Our target is an ABM domain-containing protein.

Its sequence: MPIARYWVVKTGGNEVTEDMVNVWKENFLDYAMQNGCLRGALVADDERIIAVSMWPDMAALEAVVESDHYSVIGEAVGASWGAGGIDLSEDIEFVCNGDVLAMMVPGGM

Our starting nanobody, numbered sequentially along the chain: QVQLQESGGGLVQPGGSLRLSCAASGSTLQGYTVGWYRQPPGKQREWVATILYDGSTRYADSVKGRFAISRDNAKNTVYLQMNDLKPEDTAVYYCNADGAFWYSWGQGTQVTVSS

Backbone model:
Amino acid sequence: MPIARYWVVKTGGNEVTEDMVNVWKENFLDYAMQNGCLRGALVADDERIIAVSMWPDMAALEAVVESDHYSVIGEAVGASWGAGGIDLSEDIEFVCNGDVLAMMVPGGM
Amino acid sequence: QVQLQESGGGLVQPGGSLRLSCAASGSTLQGYTVGWYRQPPGKQREWVATILYDGSTRYADSVKGRFAISRDNAKNTVYLQMNDLKPEDTAVYYCNADGAFWYSWGQGTQVTVSS
């Protein structure tokens, strides 16, 4: 069963900068995509950043989130976002991993 | 990375109570989703209870009304109050903390419910 993981962090009114997006993409998303992640997105509005990733199963997700490298990624993203006023260790609102009950992706492209 | 240590397990008679603690170090649990899981002898690990960042709680059907999860931010600790314990509650109990990039399990504490 495919898994969607998402987490939400408050911006606290701080700007989401291009550097913050690039650090997340270049550290987390690149690694995740090389290690079984199907898709990922970083979404923002005035109040929140939402990170979304999709995985073929819970085992694939666990292999990444339990890896030593994942904590190294967290330190890099945390330092960048923290410099921008967003503290991942304290400003997280919600973390969820859930079964994807329905999804459509472009087939055979 | 947050490190978790469970405590409070032990041997108790049916109908008894125990309070488990999951103490965190290395980071605050504020904002984390924290859960209790258990692994009965010879079985897969199963979910027991979750406390979310806003204090809301969820429970497995098998423990609803008997178990209560709670959080003490001043002590950086999450608790599982277990009442009306039954032999089928016998397991190693684990806590898990998920803070996006900080994902950790404790080492577990044994709960044995026996006459």

Every structure and outcome here is a computed prediction, and none has been measured in the lab.

The first candidate gives the binder p.Tyr53Thr + p.Ala100Glu. Computed for this pair: much weaker binding than the starting design. The binder's Tyr53 normally rests on target Glu93 and Phe94, while its Ala100, in CDR3, lies against target Trp7 and makes backbone hydrogen bonds to Arg5 and Tyr70. After the replacements, the model cannot place the binder reliably. A charged side chain may fit poorly beside that tryptophan, though either change could be responsible.

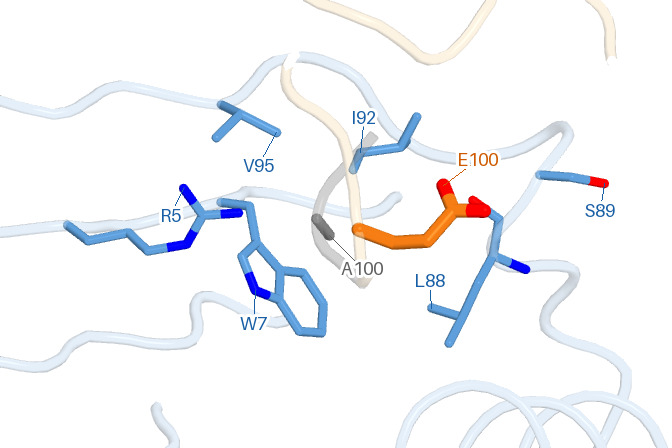
Here is p.Ala100Glu near target Arg5, Trp7 and Leu88, with the old side chain gray, the new one orange and the target's residues blue. Here and below, any dashes link polar atoms that lie close in one sampled model; some don't hold up in repeat predictions, and the text doesn't count them.

Again from the starting design, we have p.Thr33Phe + p.Ala100Asn. Our model suggests that this greatly hinders recognition of the target. The binder's Thr33, in CDR1, only grazes target Val95, and a phenyl ring needs much more room. Asparagine, meanwhile, brings a polar amide to the spot beside target Trp7. No dependable complex emerges, so both explanations remain guesses.

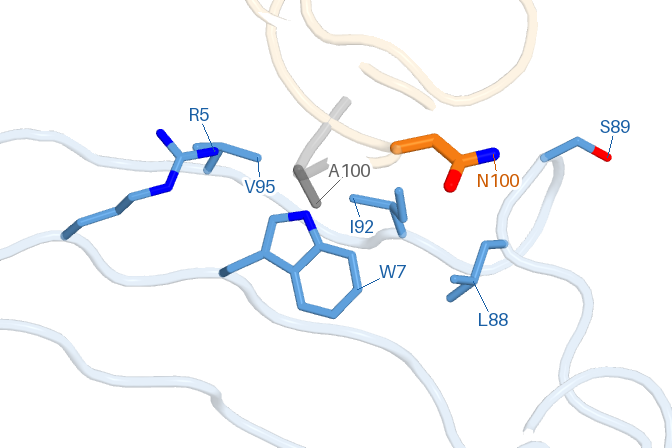
This is p.Ala100Asn among target Arg5, Trp7, Leu88 and Ile92.

Next, on the same background, comes p.Tyr53Phe + p.Asp98Asn + p.Ala100Asn + p.Tyr103Arg. What this does, basically, is sharply reduce predicted binding. The binder's Asp98 starts with a salt bridge to target Arg5, and its Tyr103 leans on target Val65 and Glu66. The candidate has no convincing bound arrangement. Removing the charge that pairs with Arg5 is a plausible cause, but we cannot separate it from the other replacements.

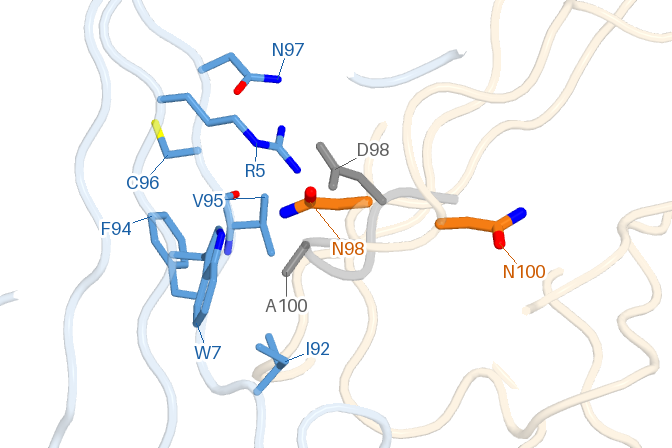
We see p.Ala100Asn + p.Asp98Asn laid onto the earlier design's pose, near target Arg5, Trp7 and Val95.

Now take p.Ala100Pro + p.Trp102Val, both in CDR3. In the calculations, this appears to boost binding over the starting design. Proline keeps the contact with target Trp7 and also reaches Leu88 and Ile92, a hydrophobic patch suited to its ring. Valine gives up tryptophan's packing against target Gly74 and Leu88, and just brushes Arg5 and Tyr70. The backbone hydrogen bonds shift too: target Arg5 now pairs with binder Gly99, and target Tyr70 with binder Phe101. Perhaps the loop settles more snugly. We carry both replacements forward.

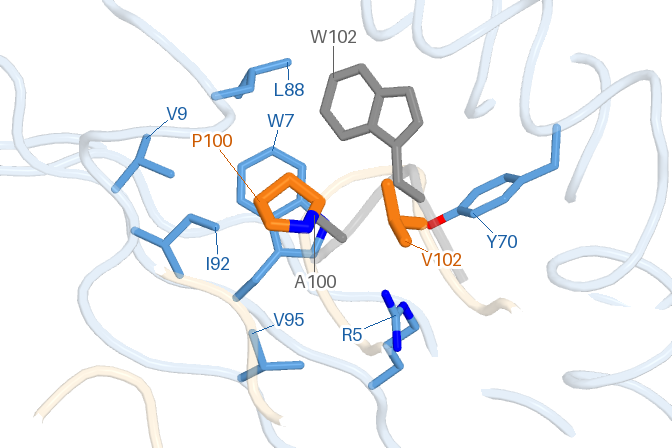
Here is p.Ala100Pro + p.Trp102Val with target Arg5, Trp7, Tyr70, Leu88 and Ile92.

The candidate p.Asp98Gln + p.Tyr103Leu is predicted to be, relative to the best design so far, highly detrimental to binding. In that design, binder Asp98 pairs with target Arg5 and hydrogen-bonds to Asn97, while binder Tyr103 hydrogen-bonds to target Glu62. Glutamine lacks the charge and leucine lacks the hydroxyl, which may be why the model finds no trustworthy placement.

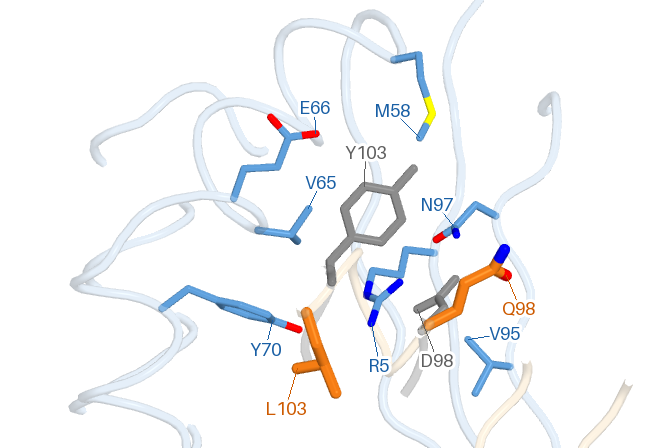
This overlays p.Tyr103Leu + p.Asp98Gln on the earlier design's pose, beside target Arg5, Val65, Glu66 and Asn97.

Computed for p.Tyr32Glu + p.Tyr103Phe: far weaker binding than the best design so far. The binder's Tyr32, in CDR1, lies against target Ser89 and Ile92, and glutamate would trade that aromatic surface for a charge. Phenylalanine keeps the ring at binder position 103 but has no hydroxyl to offer target Glu62. Either loss could matter, and the resulting complex is too uncertain to tell us which.

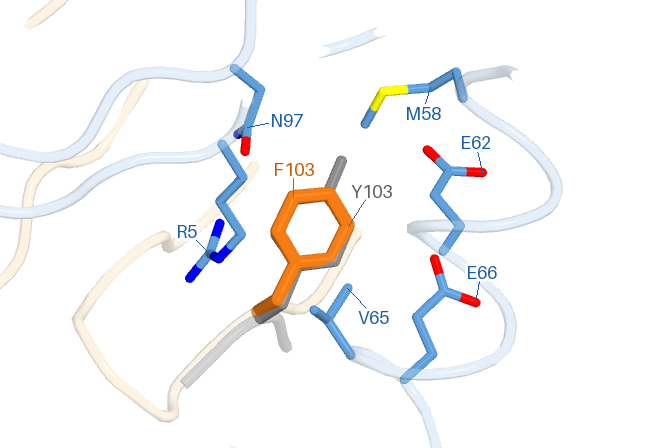
We see p.Tyr103Phe near target Met58, Glu62, Val65 and Glu66.

Then there is p.Gly31Lys, on its own in CDR1. Our model suggests that it enhances recognition of the target. Glycine hardly reaches target Ser89 and Ile92, whereas lysine lies against Glu90 and Ile92. Its long carbon chain probably supplies the packing, and its positive charge may suit the nearby glutamate, although no salt bridge appears. Lys31 joins Pro100 and Val102 in the best design so far.

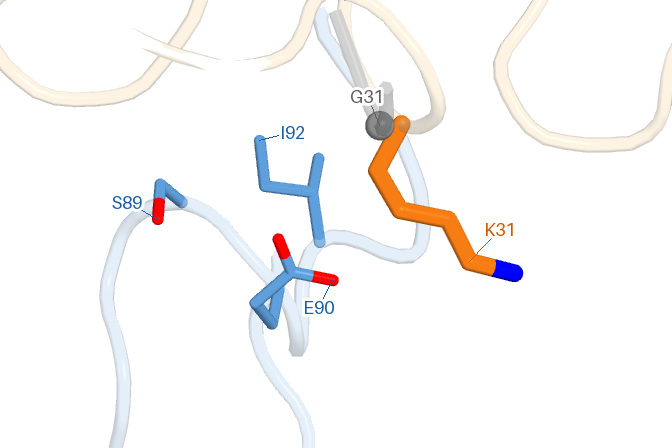
This is p.Gly31Lys beside target Ser89, Glu90 and Ile92.

On to p.Thr33Ile + p.Tyr53Phe + p.Gly99Ser + p.Tyr103Trp. What this set does, basically, is cut modelled binding severely. Binder Ile33 gains packing against target Val95 and Cys96, and binder Ser99 keeps the backbone bond to target Arg5. But the new phenylalanine loses the hydrogen bond to the backbone of target Glu93, and the tryptophan leaves target Met58 and moves its hydrogen bond from Glu62 to Glu66. In CDR1, Lys31 comes away from target Glu90, and Tyr32 from target Ser89 and Ile92. These scattered losses seem to outweigh the gains.

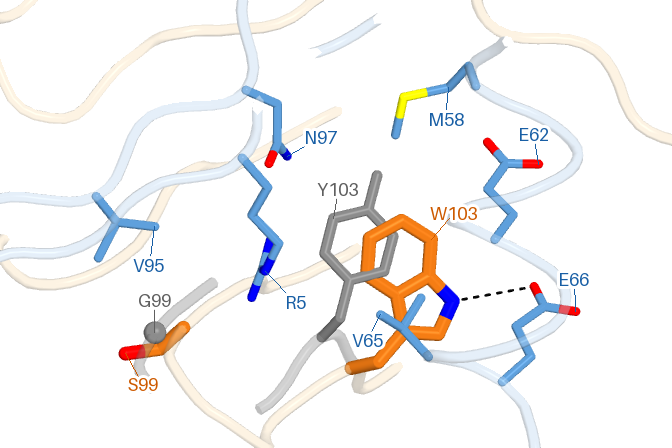
Here is p.Tyr103Trp + p.Gly99Ser with target Arg5, Met58, Glu62 and Glu66.

What about p.Tyr53Ser, in CDR2? In the calculations, it appears roughly neutral. Tyrosine rests on target Glu93 and Phe94 and hydrogen-bonds to the Glu93 backbone, while serine only skims that stretch. So the ring seems to contribute less than its contacts would suggest. The best design so far keeps its tyrosine.

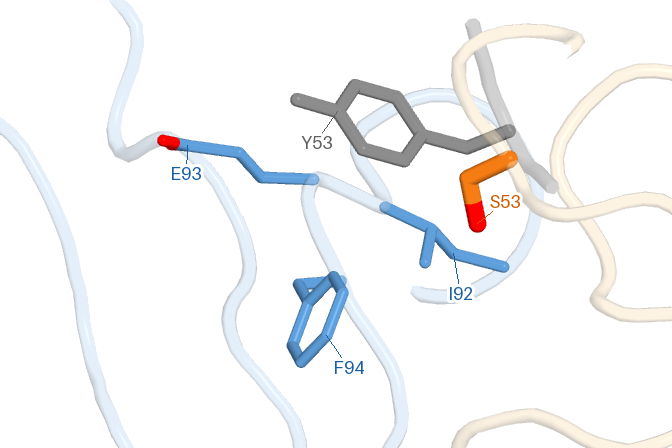
We see p.Tyr53Ser opposite target Ile92, Glu93 and Phe94.

The pair p.Pro100Ala + p.Phe101Trp is expected to be strongly detrimental to binding, relative to the best design so far. Alanine holds on to target Trp7 but loses Leu88 and Ile92. Binder Phe101 occupies a largely hydrophobic pocket formed by target Trp7, Phe28, Tyr70, Ile73, Gly74, Val77 and Leu88. Tryptophan touches all of these and Trp24 as well, yet loses the backbone hydrogen bond to Tyr70. The binder's Lys31 and Tyr32 also lose target Ile92. The bigger ring, the missing proline or both may shift how the binder sits.

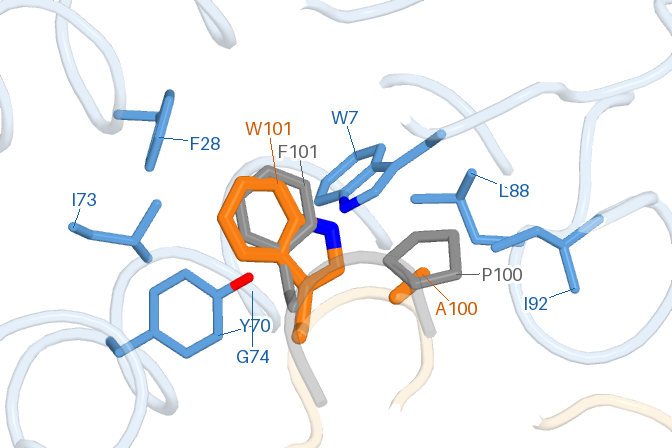
This is p.Phe101Trp + p.Pro100Ala among target Trp7, Phe28, Tyr70, Leu88 and Ile92.

Computed for p.Thr33Asp + p.Tyr103Phe: much weaker binding to the target. Aspartate, like threonine, scarcely meets target Val95. Phenylalanine stays against target Val65 and Glu66, but loses Met58 and Glu62, including the hydrogen bond. That points toward the tyrosine hydroxyl, though an unpartnered charge at binder position 33 could carry its own cost.

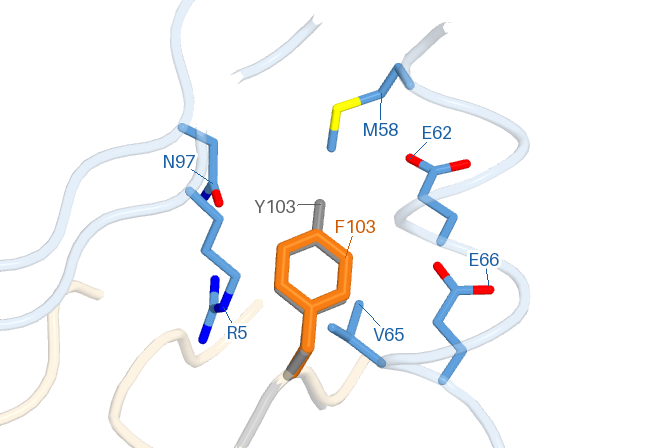
Here is p.Tyr103Phe with target Met58, Glu62, Val65 and Glu66.

For p.Thr28Lys + p.Tyr53Ser, our model suggests that recognition of the target is essentially unaffected. Binder position 28, in CDR1, stays at the fringe of target Glu90, so the added charge finds no salt bridge. Serine this time keeps the hydrogen bond to the backbone of target Glu93, without tyrosine's packing. Neither replacement is adopted from this candidate.

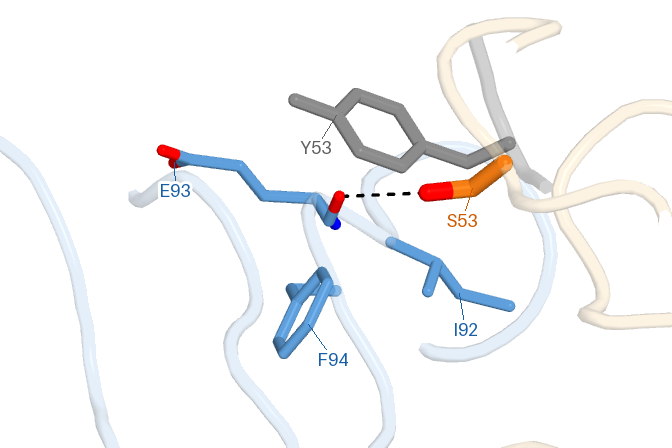
This view has p.Tyr53Ser beside target Ile92, Glu93 and Phe94.

Now consider p.Ser27Ala + p.Thr28Ile + p.Tyr32Ile + p.Tyr53His. What these do, basically, is reduce predicted binding. Binder positions 27 and 28 have little contact before or after. Histidine hydrogen-bonds to the backbone of target Ile92 and Glu93, though it leaves Phe94. Binder Lys31 gains a salt bridge to target Glu90 but loses Ile92, and binder Ile32 cannot match tyrosine's packing against target Ser89 and Ile92. The new polar contacts apparently do not repay the lost packing.

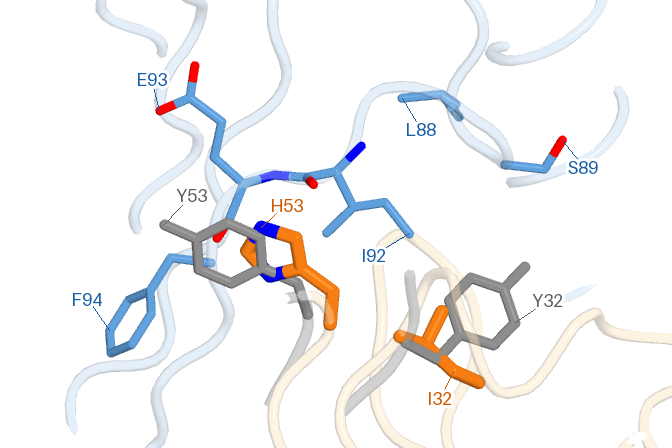
We see p.Tyr53His + p.Tyr32Ile near target Ser89, Ile92, Glu93 and Phe94.

Next is p.Phe101Pro. According to the modelling, it appears to compromise binding badly, and no credible complex forms. Proline is too short to fill the target's pocket around Trp7, Phe28 and Ile73 as the phenyl ring does. It also constrains the backbone and removes its amide hydrogen, which could disrupt the bond to target Tyr70. With a lone replacement, we can assign the loss to this position.

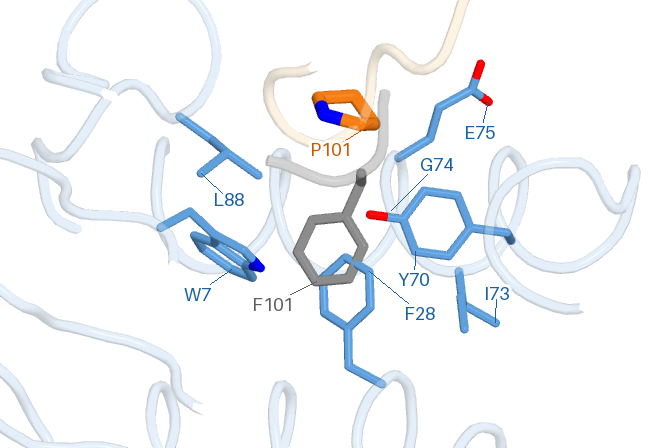
This is p.Phe101Pro among target Trp7, Phe28, Tyr70 and Ile73.

The combination p.Tyr32Phe + p.Thr33Arg + p.Leu52Gln + p.Tyr53Ser is predicted to be beneficial for binding, relative to the best design so far. Phenylalanine preserves the packing against target Ser89 and Ile92, and arginine settles onto target Val95, which threonine only grazed. In CDR2, leucine had no consistent contact, but glutamine rests on target Phe94 and hydrogen-bonds to the Val95 backbone. Serine tucks against target Ile92 and Glu93, without tyrosine's hydrogen bond. Since serine alone was about neutral, the new reach along this target strand may explain the gain, but no replacement can claim it individually. We carry all four forward.

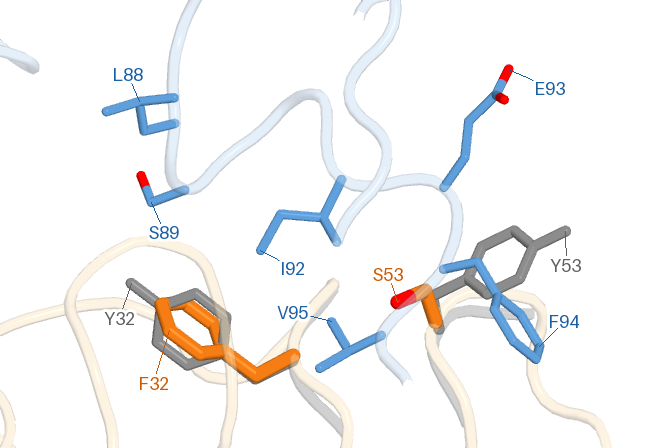
Here is p.Tyr53Ser + p.Tyr32Phe along target Ser89, Ile92, Glu93, Phe94 and Val95.

Computed for p.Asp98Tyr, on that new background: far weaker binding to the target. Aspartate forms the salt bridge with target Arg5, touches Val95 and hydrogen-bonds to Asn97. With a bulky, neutral tyrosine there, the binder's position becomes uncertain. This site probably needs the negative charge, the small size or both.

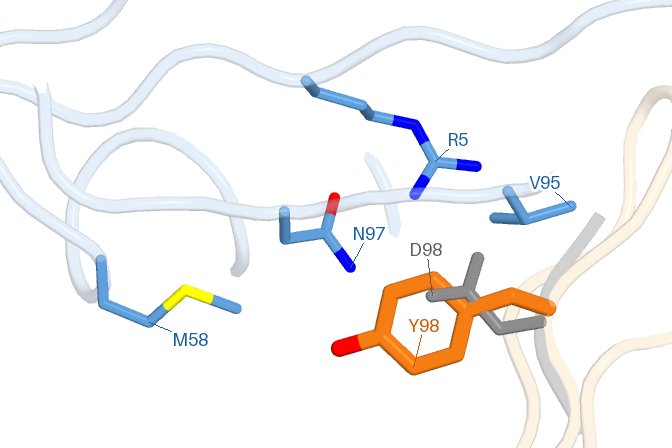
We see p.Asp98Tyr laid onto the earlier design's pose, near target Arg5, Val95 and Asn97.

Then we have p.Phe32Gln + p.Asp98Arg + p.Gly99Arg + p.Phe101Asn. Our model suggests that this severely hinders recognition of the target, and it offers no reliable structure. The arginines put positive charges where the binder meets target Arg5, inviting repulsion. The amides replace rings that covered target Ile92 and filled the hydrophobic pocket. Any of these might contribute.

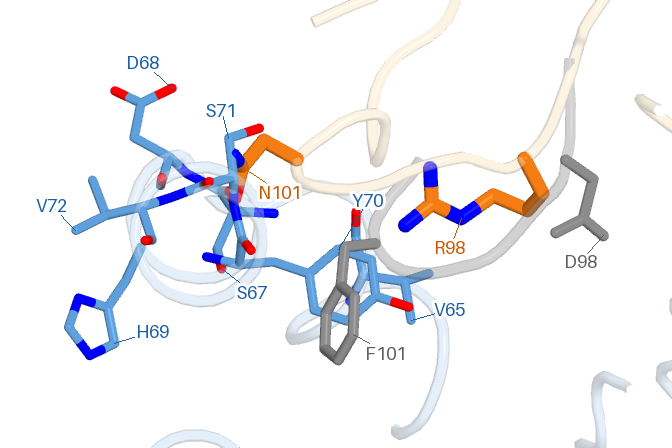
This overlays p.Phe101Asn + p.Asp98Arg on the earlier design's pose, with target Val65, Asp68, His69 and Tyr70.

The best design overall therefore carries p.Gly31Lys + p.Tyr32Phe + p.Thr33Arg + p.Leu52Gln + p.Tyr53Ser + p.Ala100Pro + p.Trp102Val. It is predicted to bind far better than the starting nanobody, and its interface is modelled with confidence.

Its sequence: QVQLQESGGGLVQPGGSLRLSCAASGSTLQKFRVGWYRQPPGKQREWVATIQSDGSTRYADSVKGRFAISRDNAKNTVYLQMNDLKPEDTAVYYCNADGPFVYSWGQGTQVTVSS

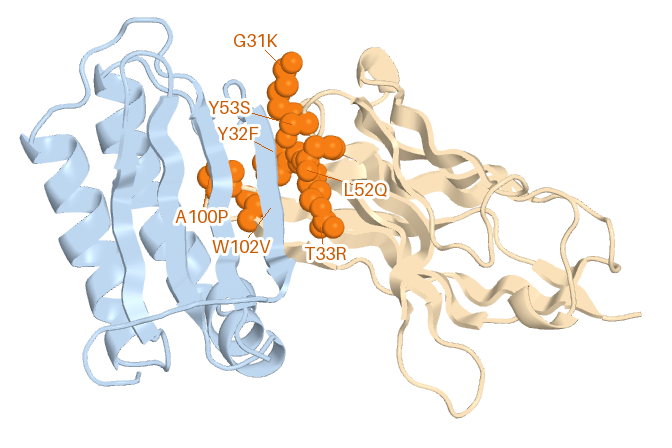
The whole final complex has the target in pale blue and the binder in pale orange, with side chains that differ from the start as orange spheres.

So what does this target want from a binder? The predictions favor an interface anchored by CDR3: a short, acidic Asp98 facing target Arg5, and Phe101 filling the hydrophobic pocket. Lone replacements support both. On evidence from combined replacements, they also favor a compact, nonpolar Pro100 against target Trp7, Leu88 and Ile92, accompanied by Val102, and a Tyr103 whose hydroxyl can reach target Glu62. The binder's Gly99 adds a backbone bond to target Arg5, and its framework Trp105, never varied, hydrogen-bonds to target Glu66.

Around that core, the predictions favor covering the target from Ser89 to Val95. The binder does this with a long lysine at 31, an aromatic ring at 32 and, as a group, Arg33, Gln52 and a small Ser53. They disfavor tyrosine at 98 and proline at 101. Candidates with polar side chains at 100, or without the ring at 32 or the tyrosine at 103, also fare poorly in the model, though always alongside other changes. And they warn against gaining a contact in one loop while another loop loses its hold.